Student: The target is ribosome maturation factor RimP from Clostridium, with this sequence: MRNNGLIEKLNKLALPIVEGSGFELYYLEYVKEAGENIFRVYIDSDKGITLDNCVKVSKAISDVLDVEDPISEEYNLEVSSPGVFRILYTEEHLSRYIDSPVLVNLNALINGKKKYEGVLKSFDQENLVLSIENNEVILPRSKVSAVSLNPSL

The starting minibinder is: EDSFKFVVNIILSLPRGKRARITYTVYAIEEDDGEREIYEFRATFYIYLDDDDDDEDDEERFLRLALLFVRLFLRRRRRRRR

Modelled complex:
């Protein structure tokens, strides 16, 4: 959690910009990928996100970042929709998508499987509960690496 | 009739001081005999953000090209399956 202070500051700067633009701030992160530092911002809307939406938000965030200069190293700004196969990062996301089809990726095998597809029925701090073919499957959250939406046709 | 549903996600990456990179991720979704197959395609384009009037035209053009490429690929795959 080396970047907790930075992430908190970035959330504080980005949230009013994204909401002021008419969008939800779905998630943000500051990560290093392939040798590049990336400030990644996910924005969302019930109507979907267009390129023009991403451009306007990126310009507004970039302007504030130029003034506040919170990141001391070189980085790329990314603005994106989380997509229909979005990761559910937070407990608010998990709550929002109860009764939705999900894909659960594990960091260790459970019953010989690292992936579980089912309907998210409930969760608490220790477990996720899925319905798979009308049967309950309980997955310990300590073994979950990611939960993603898995909409059907 | 097309048996594929298409879902598109947009990623805008802004390297400092230079051209923006736009990635369209296109998911082509096919269900056949109760099985679902998802094909993922990525198309990358570059623009200068200082030219606001061109953003909407570029979006339509880039998206159309990305979807055309995906449709051509899927038609070629169907011919091989025969």
């Amino acid at each position: 959690m080396r970047n907790n202070g930075l992430i908190e500051k970035l959330n504080k700067l980005a949230l009013p910009i994204v909401e002021g633009s008419g969008f939800e701030l779905y998630y943000l992160e500051y990560v290093k990928e392939a040798g590049e530092n990336i400030f990644r911002v996910y924005i969302d809307s019930d109507k979907g996100i267009t390129l023009d939406n991403c451009v306007k938000v990126s310009k507004a965030i970039s302007d504030v970042l130029d003034v506040e200069d919170p990141i001391s190293e070189e980085y790329n700004l990314e603005v994106s929709s989380p997509g229909v196969f979005r990761i559910l990062y937070t407990e608010e996301h998990l709550s929002r998508y109860i009764d939705s089809p999900v894909l659960v990726n594990l960091n260790a095998l459970i019953n010989g499987k690292k992936k579980y597809e089912g309907v998210l029925k409930s969760f608490d701090q220790e477990n996720l509960v899925l319905s798979i073919e009308n049967n309950e499957v309980i997955l310990p959250r300590s073994k979950v690496s990611a939960v993603s939406l898995n909409p059907s046709l | 009739e097309d048996s594929f549903k298409f879902v598109v996600n947009i990623i805008l990456s802004l390297p400092r001081g230079k051209r923006a990179r736009i990635t369209y991720t296109v998911y082509a979704i096919e269900e056949d005999d109760g099985e679902r197959e998802i094909y993922e395609f990525r198309a990358t384009f570059y623009i200068y953000l200082d030219d606001d009037d061109d953003d909407e035209d570029d979006e339509e053009r880039f998206l159309r090209l990305a979807l055309l490429f995906v449709r051509l690929f899927l038609r070629r795959r169907r011919r091989r399956r025969r």

Tutor: Every structure and outcome here comes from a computed prediction of the interface, not from measurement.

Student: What does N9K/L12N do?

Tutor: It is a predicted loss, so the starting sequence remains the working design. In the binder's first strand, Asn9 hydrogen-bonds to target Ser81, while Leu12 rests against target Cys54 and Val55 and pairs its backbone with Val79. The mutant cannot be placed reliably. Making a hydrophobic contact polar may be costly, but either mutation could be responsible.

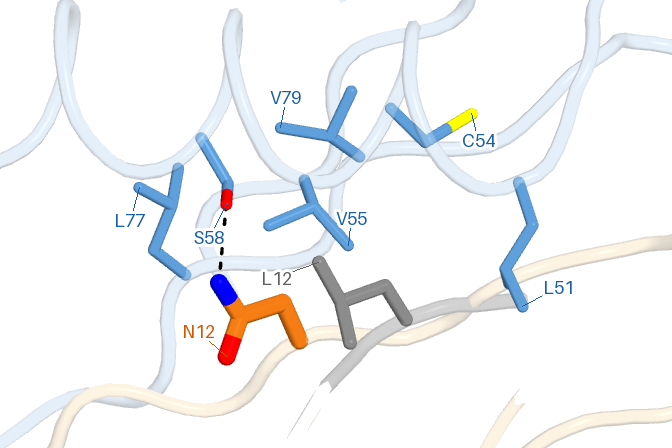
L12N near target Cys54, Val55 and Val79, with the old side chain gray, the new one orange and target residues blue. These views use one predicted model apiece and draw its polar contacts as dashes; the text follows the consensus of the predictions, so the two can differ.

Student: How about R36Y, in the third strand?

Tutor: That design is less likely to bind, by the model. Binder Arg36 hydrogen-bonds to target Asn150 and the backbone of Pro151. A rigid ring may fit poorly there, but the mutant's position is too uncertain to tell.

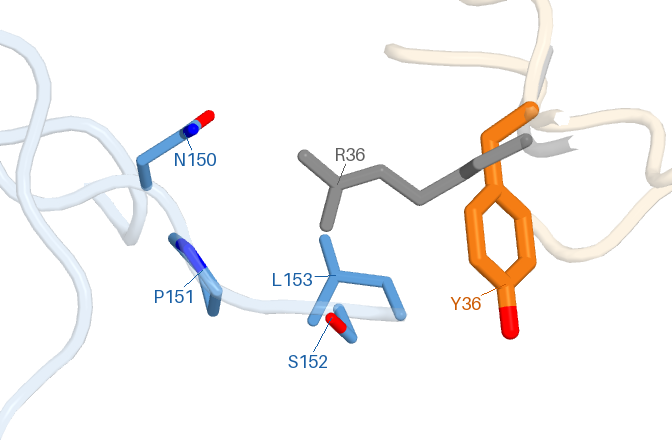
R36Y beside target Asn150 and Pro151.

Student: And L12T?

Tutor: There is no clear predicted change, so leucine stays. Threonine offers less hydrophobic surface to target Cys54 and Val55, but without a trustworthy pose, its contacts cannot explain the tie.

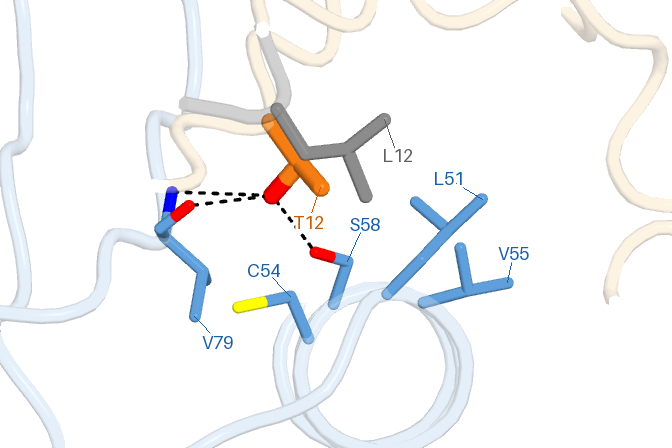
L12T near target Cys54 and Val55.

Student: What happens next door, with I11T?

Tutor: This is a predicted gain, and it enters the working design. Binder Ile11 lies against target Glu78 and Ser80, both polar. Threonine keeps the branched shape that suits a strand and adds a hydrogen bond to Ser80, which probably makes it the better match.

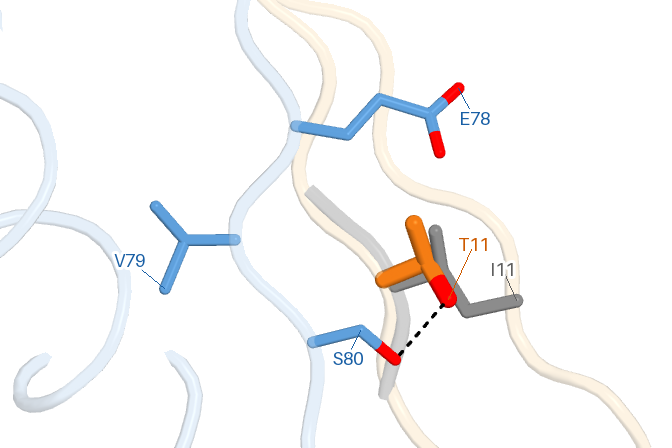
I11T facing target Glu78 and Ser80.

Student: What does R36Q do?

Tutor: It is about as likely to bind, by the model, and is not kept. Binder Gln36 only grazes target Pro151, Ser152 and Leu153. Arginine's hydrogen bonds therefore seem dispensable, and losing them would not by itself explain the tyrosine result.

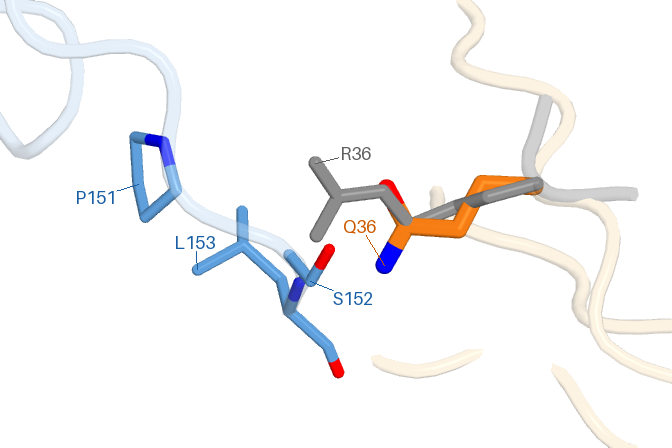
R36Q near target Pro151, Ser152 and Leu153, with the old binder superimposed on the new pose.

Student: Back in the first strand, what about S13N?

Tutor: The prediction holds level, so serine stays. Binder Ser13 already touches target Glu78. Asparagine adds a hydrogen bond to it, and binder Arg21 gains a salt bridge with target Glu36. Such polar contacts compete with water, which may be why they add so little.

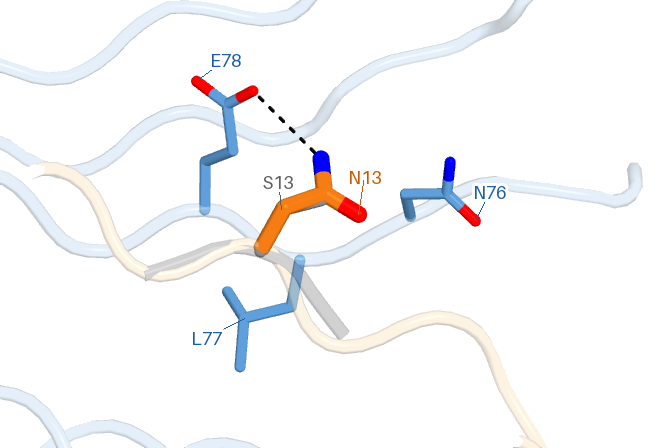
S13N beside target Glu78.

Student: How does D55F fare, in the binder's helix?

Tutor: It is expected to be a much stronger binder and becomes the working design. Binder Asp55 puts a negative charge close to target Asp52. Phenylalanine instead lies across target Leu51, Asp52 and Val55, with its backbone hydrogen-bonded to Asp52. Covering hydrophobic surface and relieving repulsion probably both help, although binder Asp54 now sits near that same charge. Elsewhere, binder Asp51 gains a salt bridge to target Lys59, and binder Ile10 shifts from target Thr50 to Ile49.

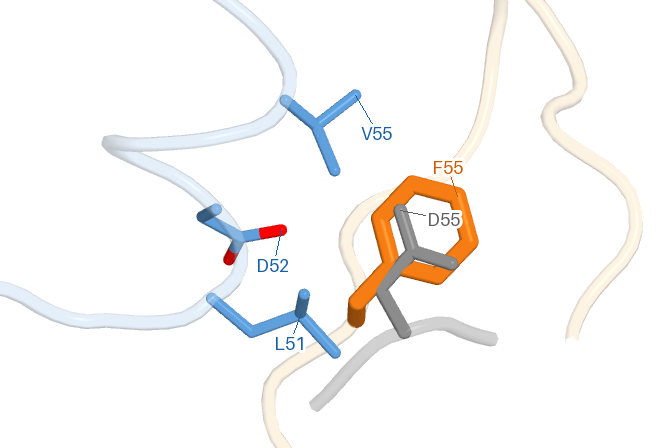
D55F against target Leu51, Asp52 and Val55.

Student: What comes of I10V?

Tutor: Neither a predicted gain nor a loss, and isoleucine is retained. The shorter valine gives up target Leu51 but still reaches Ile49 and pairs its backbone with Ser81. Binder Asp50 and Asp51 also lose their bonds to target Lys59. The surviving strand pairing may matter more than these contacts.

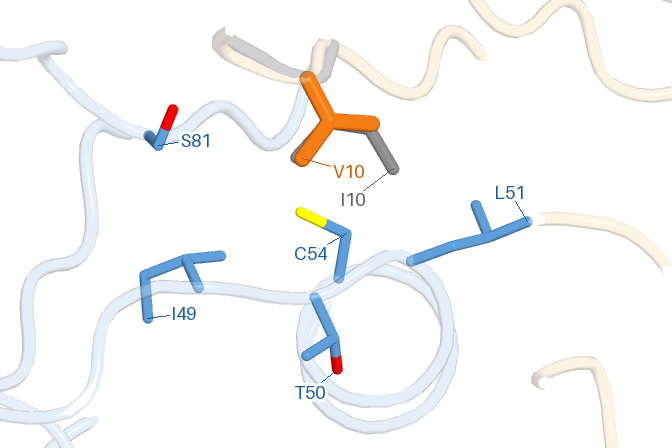
I10V near target Ile49, Leu51 and Ser81.

Student: What does the next round, L12F, show?

Tutor: A large predicted loss. Binder Phe12 keeps leucine's contacts and also reaches target Leu51 and Ser58. However, binder Ile10 loses target Ile49 and a backbone hydrogen bond to Ser81, while binder Leu49 leaves target Val55. The ring seems too bulky, gaining contacts at its neighbors' expense.

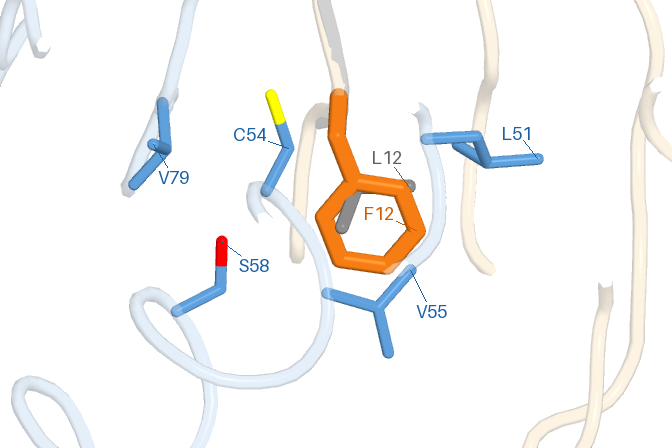
L12F among target Leu51, Cys54, Val55 and Ser58.

Student: And F55I?

Tutor: The model makes it less likely to bind. Binder Ile55 touches target Leu51 and Asp52 but misses Val55 and the backbone hydrogen bond. The binder loop's bonds to target Lys59 go too, and binder Glu56 replaces Asp54 near target Asp52. Being hydrophobic appears insufficient here without the ring's breadth.

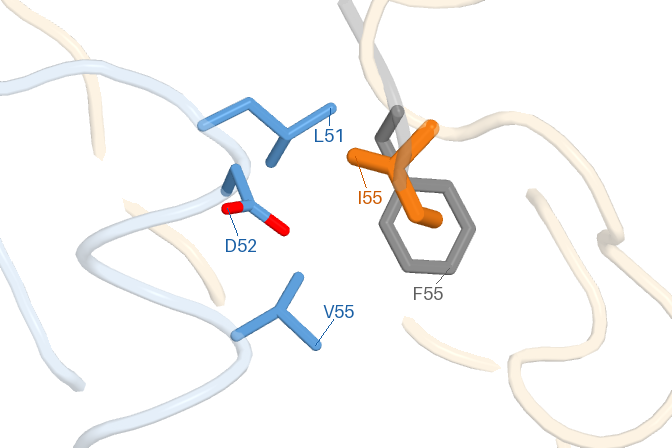
F55I near target Leu51, Asp52 and Val55.

Student: What about the pair N9Q/D58L?

Tutor: Together they give a predicted gain, and both join the working design. By now binder Asn9 only brushes target Ser81, Pro82 and Gly83. The longer glutamine settles against them and hydrogen-bonds to the Ser81 backbone. Binder position 58, in the helix, has no lasting target contact either way, but leucine favors helices and removes a charge from an acidic stretch. Binder Asp54 also leaves target Asp52, while binder Leu49 and Asp50 lose target Lys59. Neither mutation can claim the credit alone.

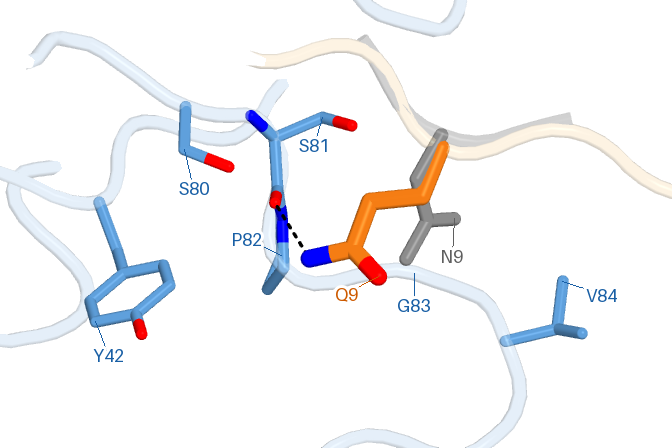
N9Q along target Ser81, Pro82 and Gly83.

Student: How does Y27T/F55H turn out?

Tutor: It is expected to be a far weaker binder. In the binder's second strand, Tyr27 meets target Phe85, whereas threonine touches Val84 instead, and binder Ile29 loses Phe85 too. The smaller, more polar His55 keeps target Leu51 and Val55 but not Asp52. A few contacts appear elsewhere, yet hydrophobic cover probably thins at both sites. Their shares of the loss cannot be separated.

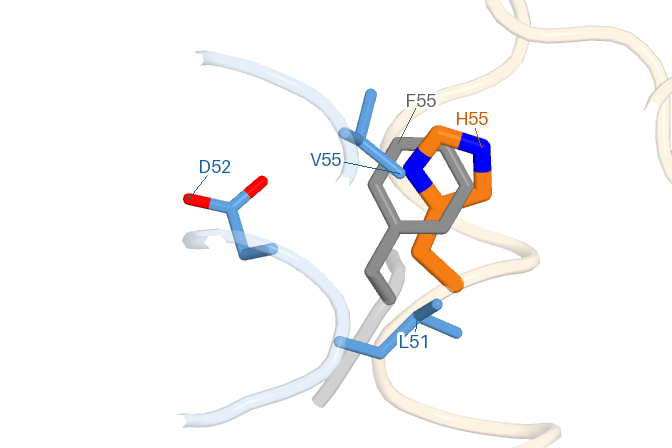
F55H near target Leu51, Asp52 and Val55.

Student: What does R16S do, in the loop after the first strand?

Tutor: It leaves the prediction essentially unchanged and is set aside. Binder Arg16 hydrogen-bonds to target Asn76 through its backbone. Serine makes only glancing contact there, and binder Gln9 eases off target Ser81. Arginine's side chain apparently contributes little.

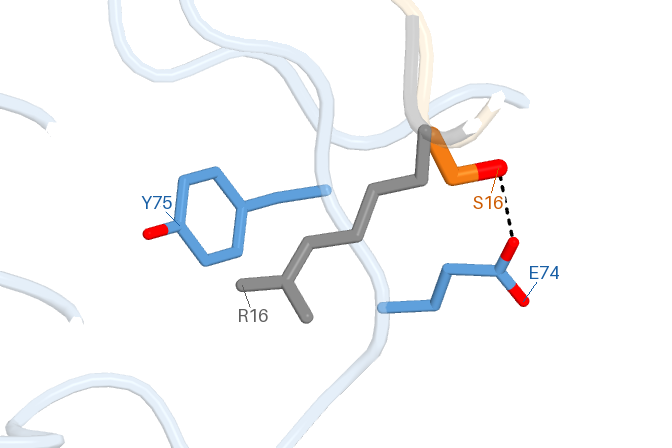
R16S near target Glu74 and Tyr75.

Student: And L72E?

Tutor: It is about equally likely to bind, by the model, so leucine remains. Neither side chain at this binder helix position makes lasting contact with the target, which fits the tie.

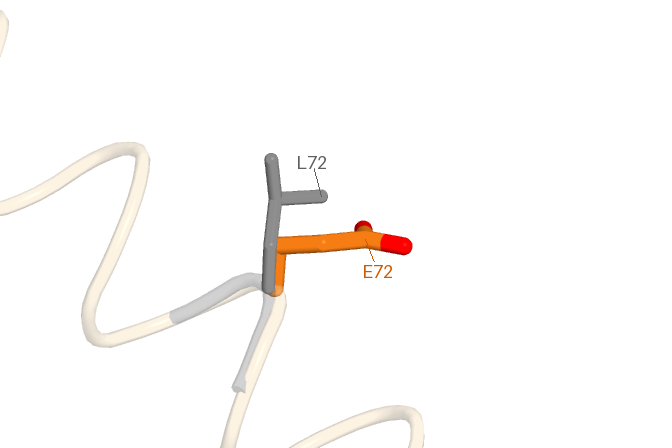
L72E with the old binder superimposed on the new pose and no target residue close enough to show.

Student: What happens with L12F/I38V?

Tutor: The result is a predicted loss. Binder Phe12 touches target Ser58 as well as Cys54 and Val55, and in the third strand Val38 keeps isoleucine's contact with target Phe85. Binder Gln9 even gains a hydrogen bond to target Ser80, so the contacts do not explain the drop. The earlier L12F round makes the ring the likelier cause.

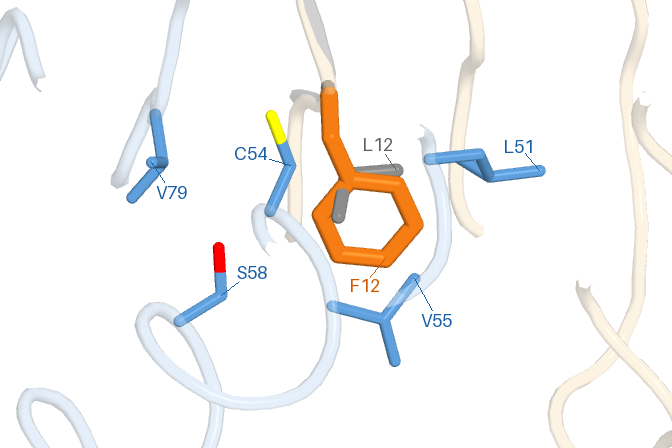
L12F beside target Cys54, Val55 and Ser58.

Student: How about F55Y?

Tutor: It is expected to bind about as well, and phenylalanine stays. Binder Tyr55 covers the same target residues, Leu51, Asp52 and Val55, and adds a backbone hydrogen bond to Asp52, though binder Asp54 moves back near that charge. The six-membered ring they share seems to be what counts.

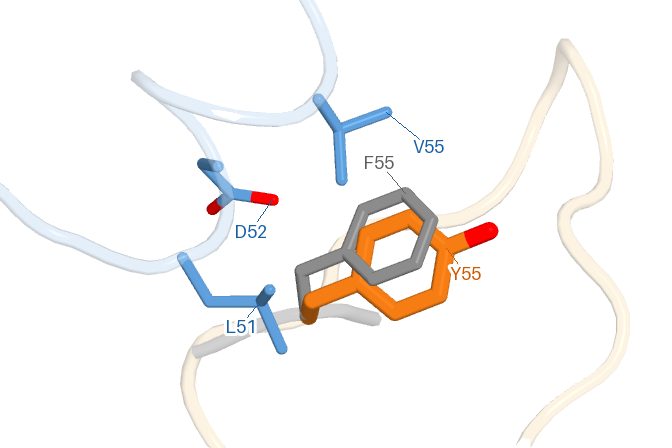
F55Y against target Leu51, Asp52 and Val55.

Student: What does R16E/E59A bring?

Tutor: That design is much less likely to bind, by the model. Binder Glu16 loses the bond to target Asn76 and brings a negative charge near target Glu74. In the binder's helix, Glu59 lies against target Thr50 and Leu51 and hydrogen-bonds to the Leu51 backbone, whereas alanine scarcely reaches Leu51. Binder Ile29 also loses target Phe85 and Leu153. Since serine is tolerated at 16, I suspect the new repulsion, the missing Glu59 contacts, or both.

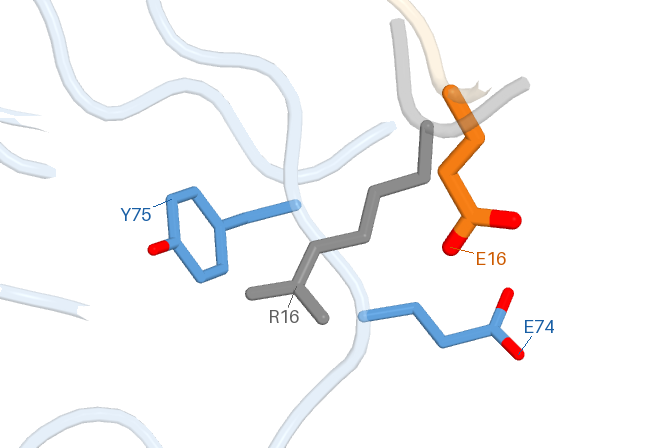
R16E near target Glu74 and Tyr75.

Student: And T11I/F55P?

Tutor: A weaker binder is expected. Binder Ile11 gives up the hydrogen bond to target Ser80, undoing the earlier mutation. Binder Pro55 misses target Val55 and may distort the helix, while binder Glu56 approaches target Asp52. Earlier rounds at both positions suggest that each mutation could hurt.

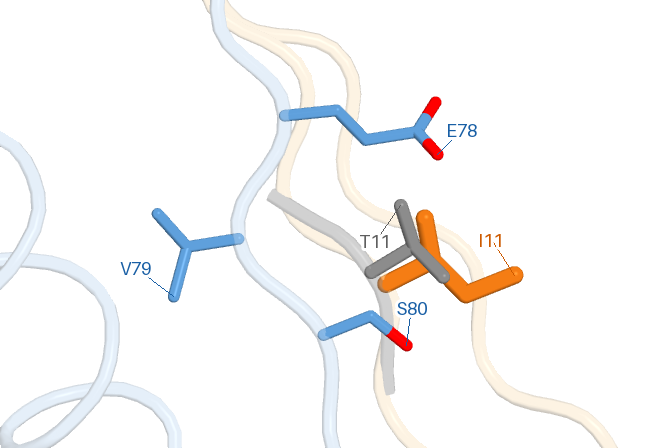
T11I facing target Glu78 and Ser80.

Student: What about K5R/E59N?

Tutor: This comes out as a predicted loss. Binder Arg5 keeps lysine's contact with target Leu153 and adds a hydrogen bond to its backbone. The shorter binder Asn59 still touches target Leu51 but loses Thr50 and the hydrogen bond to Leu51. That points toward position 59, though neither mutation appears alone.

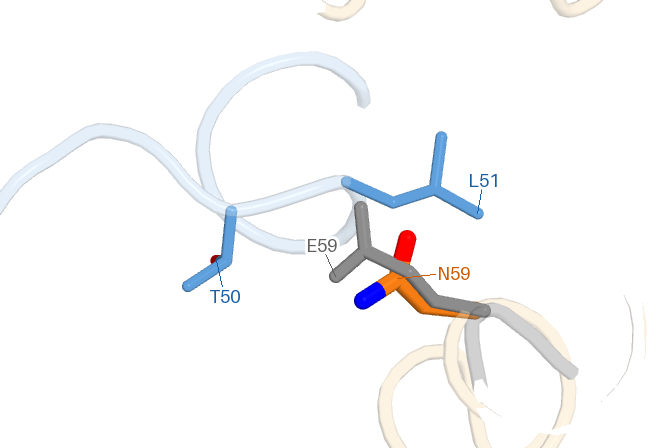
E59N near target Thr50 and Leu51.

Student: Which design is best overall?

Tutor: The working design carrying N9Q/I11T/D55F/D58L. It is expected to be a much stronger binder than the start, and its interface is modelled with confidence. Its sequence is: EDSFKFVVQITLSLPRGKRARITYTVYAIEEDDGEREIYEFRATFYIYLDDDDDFEDLEERFLRLALLFVRLFLRRRRRRRR

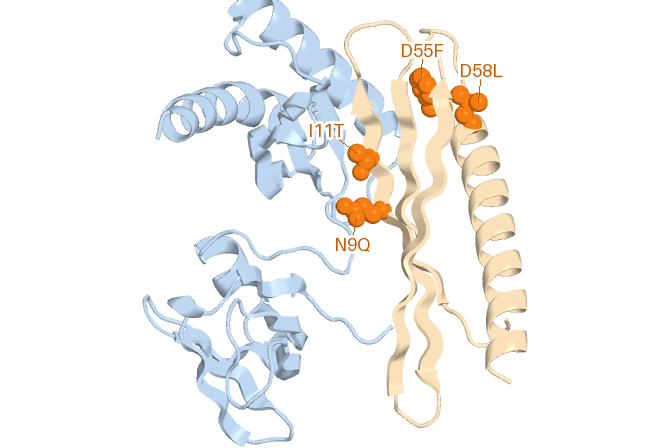
The final complex, with the target pale blue, the binder pale orange and side chains that differ from the start as orange spheres.

Student: So what does this target want from a binder?

Tutor: The predictions favor a strand whose backbone, at binder positions 10, 12 and 14, pairs with target Ser81, Val79 and Leu77. One face needs modest hydrophobic side chains: isoleucine or valine at 10, and leucine at 12, where threonine also ties in an uncertain pose. On the other face, threonine at 11 suits target Ser80. Glutamine at 9 fits the target's Ser81 loop, though its predicted gain comes together with Leu58.

The largest predicted gain comes from a ring at binder position 55, spanning target Leu51 and Val55, and phenylalanine or tyrosine serves. Keeping binder Glu59 against target Thr50 and Leu51, and binder Tyr27 against target Phe85, also looks favorable, although that evidence comes from paired mutations.

The predictions disfavor phenylalanine at binder position 12, tyrosine at 36, and aspartate or isoleucine at 55, where histidine and proline are also suspect. They suggest caution with acidic side chains facing target Asp52 or Glu74, and show that extra contacts alone need not make a design more likely to bind.